Designing a minibinder against a MerR family regulator

Our target is a MerR family transcriptional regulator from Actinomycetes, possibly just one domain of the protein.

Target sequence: MRIGELSRRTGVSPRLLRYYEEQGLLRSERDANGYRRYHPGAAERVGRIREFLAAGMTTETIRTLLPCAQGGPGLLTCEHSVQVMGDELARLDEQMAELRRRKEALLGVTKAMDARRREDEALAGAALRSA

The site is rich in arginine. Its helices present R8, P14, R15 and R18, its strands R30, Y35, R36 and R37, and a loop R2.

We start from this 79-residue minibinder: MSKKEKEKKKILEKIADDLSDKVDKVQDKLMKPLKAIKKKAIKKNGKDSKEVKKVNKIMMKVLDETDKVFKVIMKITDL

Predicted complex (target, then binder):
């Protein structure tokens, strides 16, 4: 499969396909003229790379998963893949908890600001009435 | 899609693929000496040096311009 065809089939630019190759996620061979040629399975592999990137995985983590995915349906059947997916889910849960804690802290600050503003308005109103 | 339309699309895709291969090879040829300059600059000045940053900027510009050429070539299949 040629780089133009792979790009059309996947919707991934040739620049990004070359980046995946540099990161060790995608492999090409060279023909007699020195042009890149991809295996017929490359479009599926690019699709899997895109799914893992969309899940927030690093290219390093994805590289460790791809051997488990070669020649089989999905990654869920190899012990390494199960471990990596579990670790990534736990990492995401921790990030979500941290963001929730940050949001709650900001809401607390906002409540304190609103309460002080109402108190200042009430004091200003009381000073006017006592005059 | 008609038989004539399918045959035309196949011809246009072959032309786009032939040109895309050539652009990809040109990009490799342009990047090879720039990567060599970068490697020398890292050895002489360190990886975080101003000289390495300048080379990286040139390399990124080359990639950006060739990516524009790829995008134009991909439009061939729309003819």

The binder's first helix offers the target a row of aspartates, D17, D18, D21, D24 and D28, while its second lies against the target's P14 and R15. Every structure and outcome here is computed, and none is measured. Each round makes substitutions in the best binder so far, the incumbent, and is judged against it.

Round 1. With E13Q+D21E, predicted affinity falls sharply. In the incumbent, E13 forms a salt bridge with the target's R8, and D21 with its R2 and R37. The variant cannot be placed reliably. Either the lost charge or the longer acid could be responsible, and we keep the starting design.

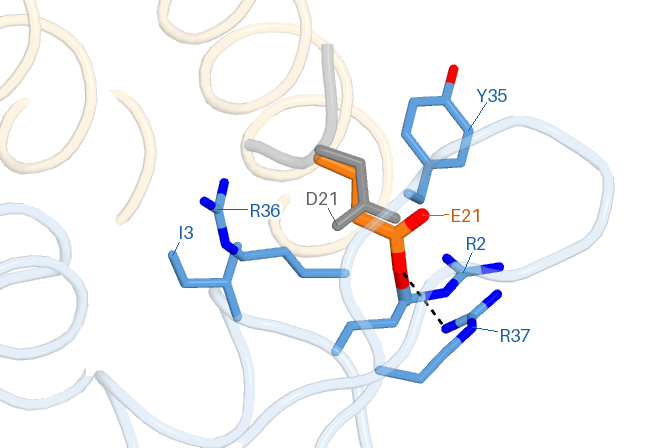
D21E near the target's R2, Y35 and R37, with the old side chain gray, the new one orange and target residues blue. The close-ups each come from a single predicted structure, whose polar contacts are dashed; some don't hold up in repeat predictions, and the text doesn't count them.

Round 2. F70V is predicted to bind far more weakly. The phenylalanine rests against the target's P14, and with valine no trustworthy arrangement emerges. A short, branched side chain may reach the proline poorly, and valine is also less comfortable in a helix.

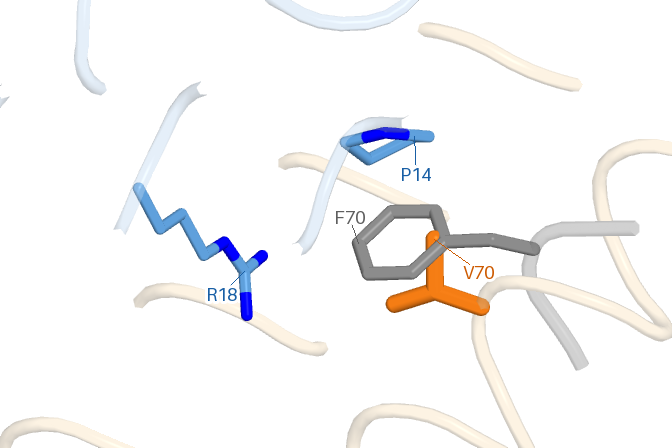
F70V beside the target's P14 and R18.

Round 3. For Q27Y, predicted affinity is higher. Glutamine hydrogen-bonds to the target's R18; tyrosine gives up that bond but stays against the arginine, and the binder's D28 loses its salt bridge to R18. A broad aromatic face plausibly suits arginine well enough to outweigh both losses. This becomes the incumbent.

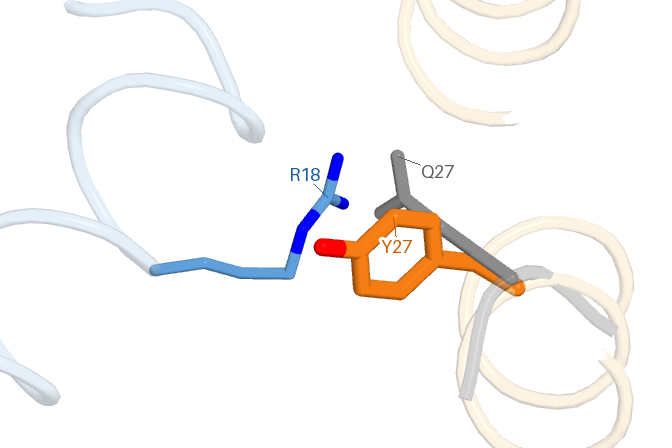
Q27Y with the target's R18.

Round 4. Y27R makes predicted affinity fall steeply, and the binder's position becomes uncertain. We have replaced the ring lying against the target's R18 with another positive charge, so repulsion is a likely explanation. Y27 stays.

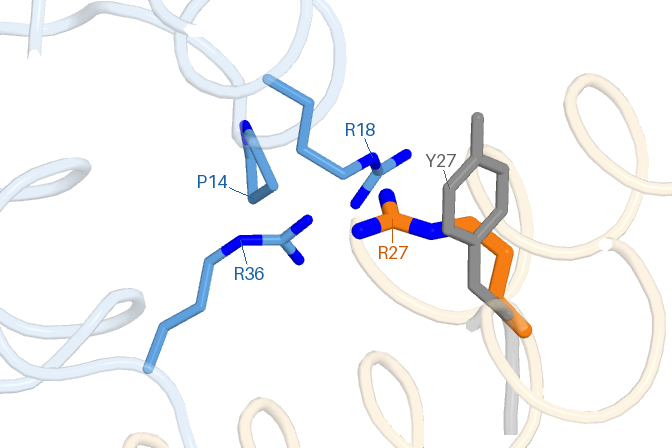
Y27R laid onto the earlier design's pose, near the target's P14, R18 and R36.

Round 5. With F70Y, predicted affinity is much lower. Only a hydroxyl is added to the ring that touches the target's P14, yet no dependable complex results. Perhaps the extended ring fits badly, but the contacts cannot tell us.

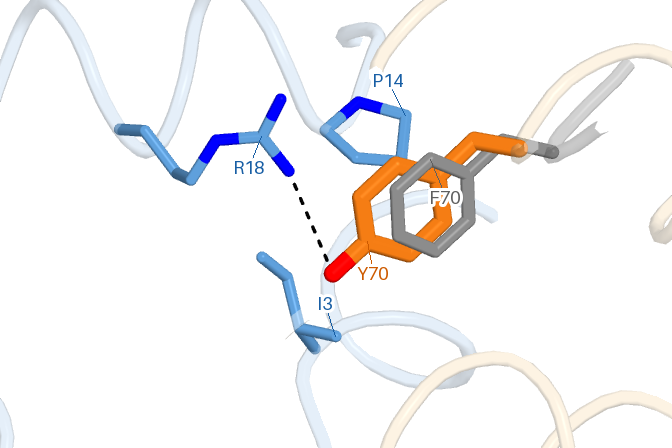
F70Y near the target's I3, P14 and R18.

Round 6. S20Y+L63H is predicted to bind more weakly. Where serine only grazes the target's I3 and G4, tyrosine presses against G4 and P14, and histidine adds a hydrogen bond to leucine's contact with R15. The target's R15 also switches salt-bridge partners from D64 to D67, and its I3 loses touch with D24. The added bulk may shift the fit, though we cannot single out either substitution.

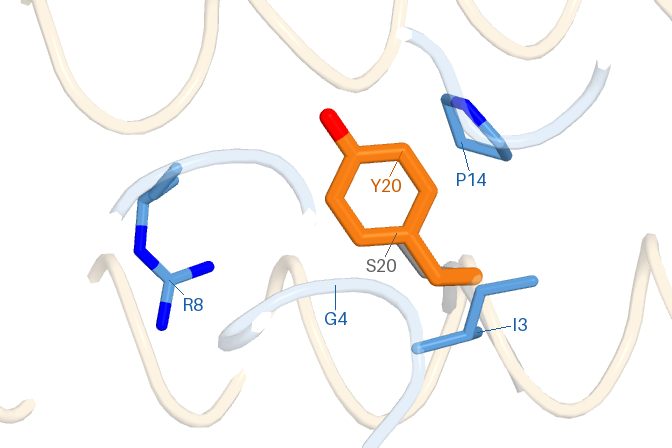
S20Y near the target's I3, G4, R8 and P14.

Round 7. E13F+L63A leaves predicted affinity about the same. Phenylalanine only brushes the target's R8, which glutamate touches more fully, while alanine still meets R15 as leucine does. Neither original side chain looks essential, unless the effects cancel. The incumbent stands.

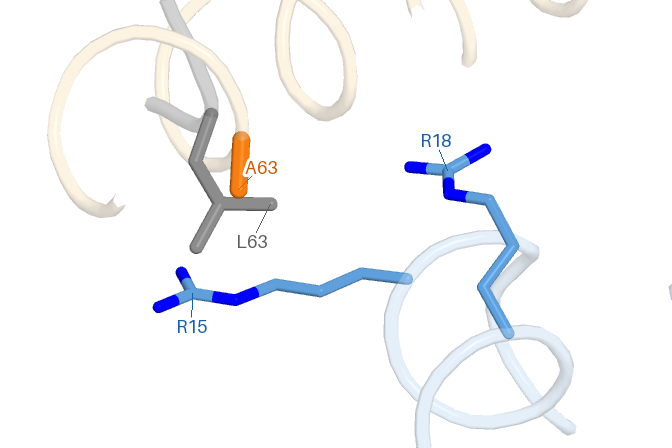
L63A beside the target's R15 and R18.

Round 8. For E13Q+D17N, predicted affinity drops a long way, leaving no reliable binding geometry. Both acids become neutral amides. D17 normally forms a salt bridge with the target's R8 and a hydrogen bond to the backbone of its E5. Since round 7 tolerates an uncharged position 13, suspicion falls on D17N, although it is never tested alone.

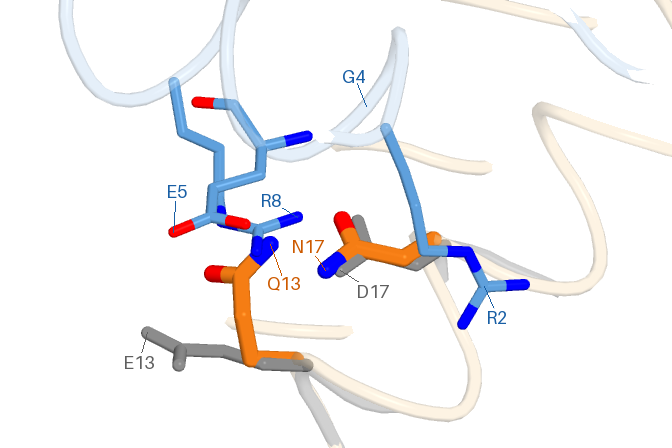
E13Q+D17N laid onto the earlier design's pose, near the target's R2, G4, E5 and R8.

Round 9. D67Y is predicted to bind much more weakly. The aspartate lies against the target's R15, and the tyrosine variant has no credible placement. Lost negative charge, added bulk or both may explain it; a ring evidently does not suit every arginine contact.

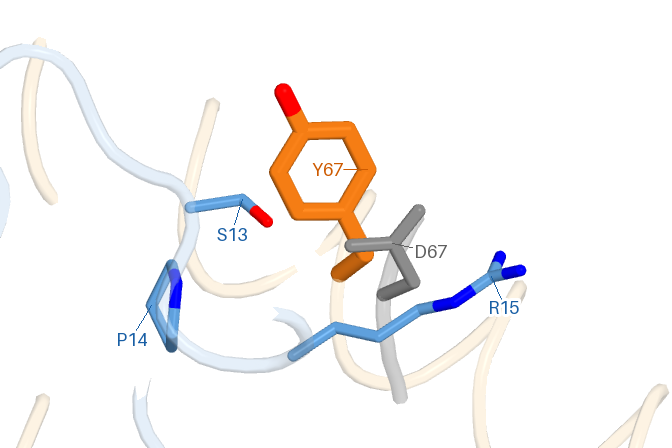
D67Y near the target's S13, P14 and R15.

Round 10. With K25H+L63S, predicted affinity rises. Lysine touches the target's Y35 and hydrogen-bonds to its N33 backbone, whereas histidine settles against G34 and Y35. Serine replaces leucine's nonpolar contact with a hydrogen bond to the target's R15. Less positive charge and a compact polar partner could both help, so the credit is shared. We carry both forward.

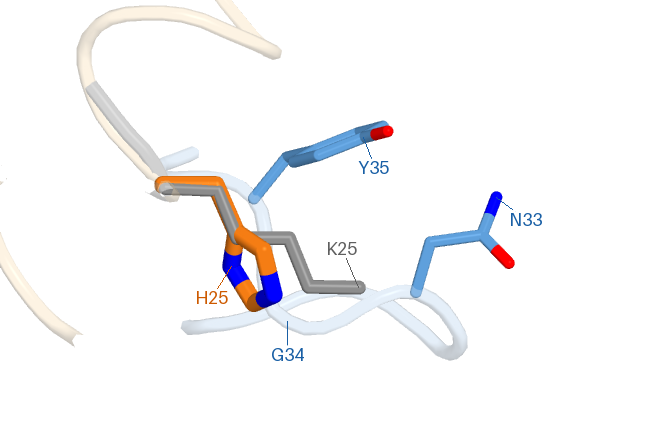
K25H beside the target's N33, G34 and Y35.

Round 11. T77E produces no appreciable change in predicted affinity. Threonine scarcely reaches the target's R8, while glutamate lies against it and forms a salt bridge. That arginine already has D17 as a partner, so another acid may add little. We keep threonine.

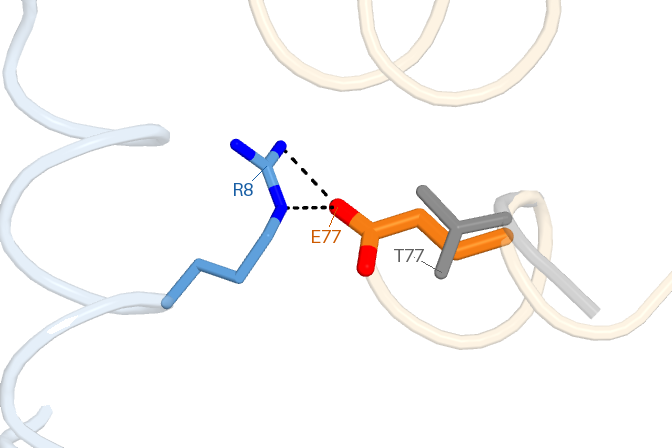
T77E with the target's R8.

Round 12. After A41I, predicted affinity is essentially unchanged. Neither side chain makes lasting contact with the target, so the extra hydrophobic surface presumably has nothing to work on. Alanine remains.

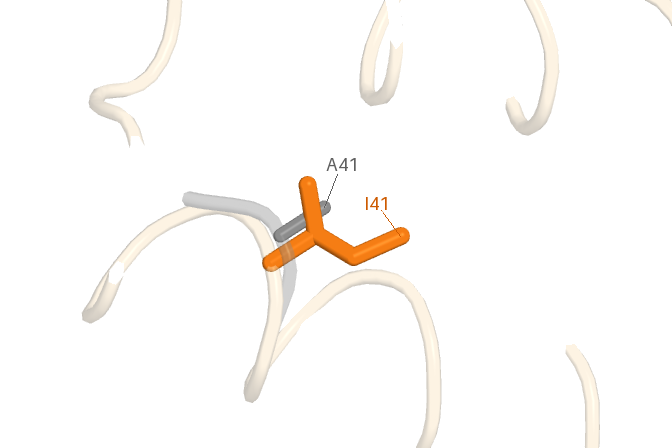
A41I, with no target residue close enough to draw.

Round 13. For E13Y+F70L, predicted affinity is lower. Tyrosine keeps glutamate's contact with the target's R8. Phenylalanine now touches both S7 and P14 on the target, but leucine retains only P14, and the binder's D17 loses contact with the target's G4. Reduced packing may be the cost, though the two substitutions cannot be separated.

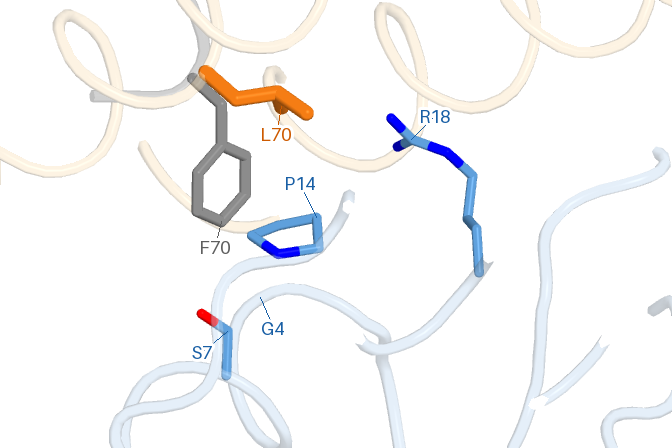
F70L near the target's G4, S7, P14 and R18.

Round 14. F70E is predicted to bind more tightly. Glutamate also gives up the target's S7 and keeps P14, but it adds a salt bridge to R18, and the binder's D17 regains a backbone hydrogen bond to the target's R2. Valine, tyrosine and leucine cannot offer that charge, which probably explains the difference. We have a new incumbent.

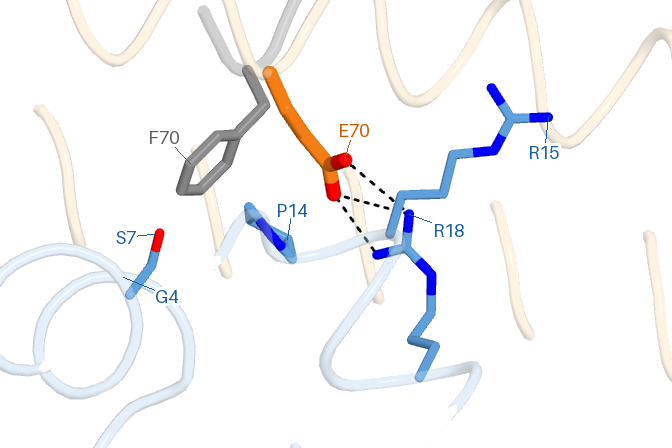
F70E near the target's S7, P14, R15 and R18.

Round 15. With H25Y, predicted affinity holds roughly steady. Both rings rest against the target's G34 and Y35, suggesting that either can cover this patch. Histidine stays.

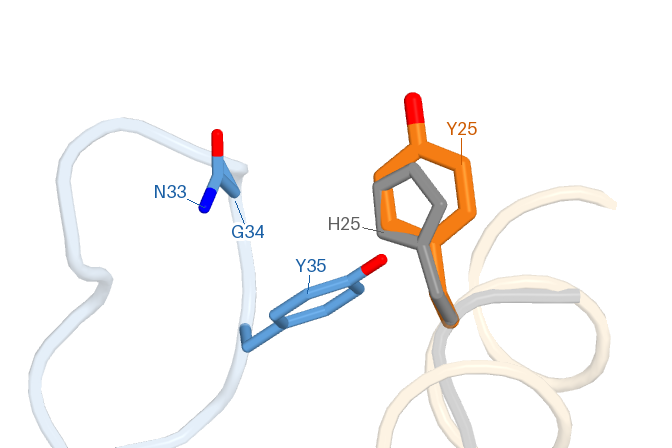
H25Y beside the target's N33, G34 and Y35.

Round 16. D28A+D67K sends predicted affinity far lower, and the complex can no longer be modelled with confidence. Alanine cannot make D28's salt bridges to the target's R30 and R36, and lysine puts a positive charge where D67 pairs with its R15. Either change could be damaging, and we take neither.

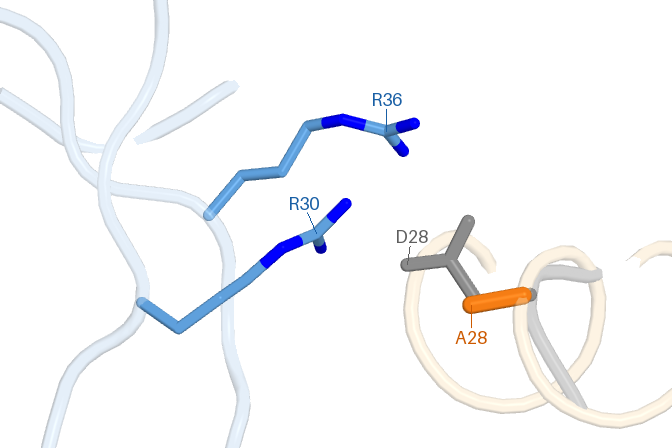
D28A laid onto the earlier design's pose, near the target's R30 and R36.

Round 17. S20T is predicted to bind about as tightly as the incumbent. Like serine, threonine only skims the target's I3 and G4, and it just reaches P14. The binder's D17 loses its backbone hydrogen bond to the target's R2, so that bond seems to matter little by itself. We keep serine.

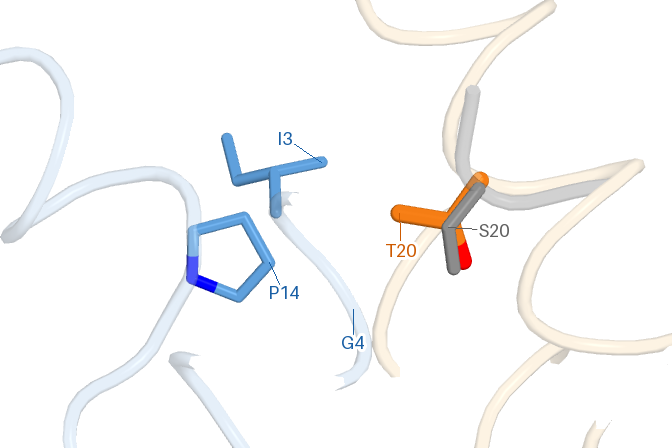
S20T near the target's I3, G4 and P14.

Round 18. K35N leaves predicted affinity much as it is. The binder's lysine forms a salt bridge with the target's E22, while asparagine makes no persistent contact. That ion pair apparently contributes little, and the incumbent is unchanged.

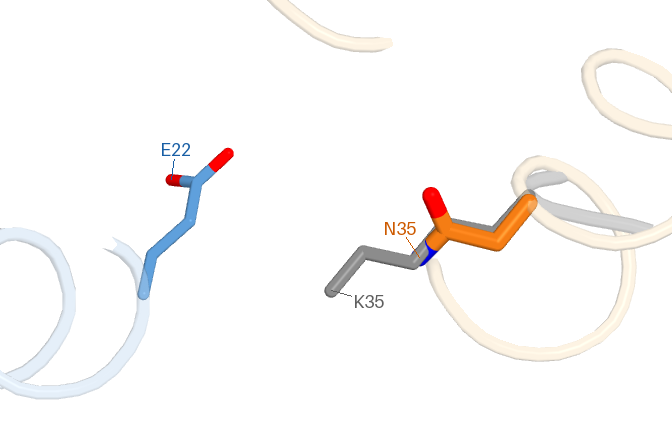
K35N with the target's E22.

The best design overall is K25H+Q27Y+L63S+F70E. It has a confidently modelled interface and is predicted to bind far more tightly than the starting design.

Final sequence: MSKKEKEKKKILEKIADDLSDKVDHVYDKLMKPLKAIKKKAIKKNGKDSKEVKKVNKIMMKVSDETDKVEKVIMKITDL

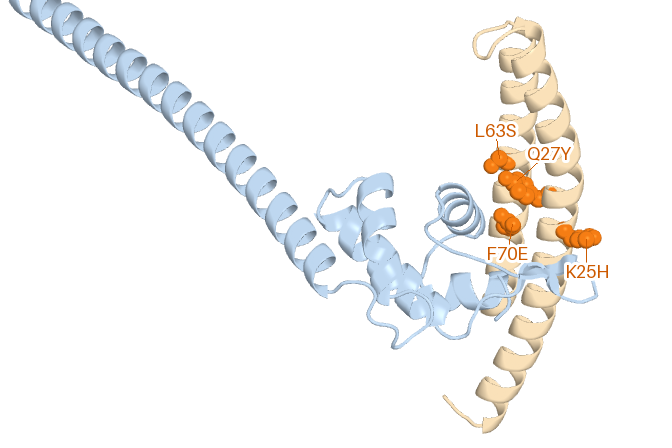
The final complex, with the target pale blue, the binder pale orange and side chains that differ from the start as orange spheres.

So what does this target want? The predictions favor well-placed acids facing its arginines. On the binder's first helix, D17 meets the target's R8, D18 its R2, D21 its R2 and R37, D24 its R18 and R36, and D28 its R30 and R36. On the second, D64 and D67 meet the target's R15, and E70 touches P14 while reaching R18. Of these acids, only E70 is supported by a single substitution that raises predicted affinity, and D18, D24 and D64 are never varied.

Around those charges, the predictions favor tyrosine at binder position 27 against the target's R18. They also favor a ring at 25, over the target's G34 and Y35, together with serine at 63 beside its R15. They argue against arginine at 27, tyrosine at 67, valine or tyrosine at 70, and combinations that remove the charge at 17, 28 or 67. A small residue at 20 looks safest. Finally, salt bridges from 35 or 77 make little predicted difference, so where a charge sits seems to matter as much as its sign.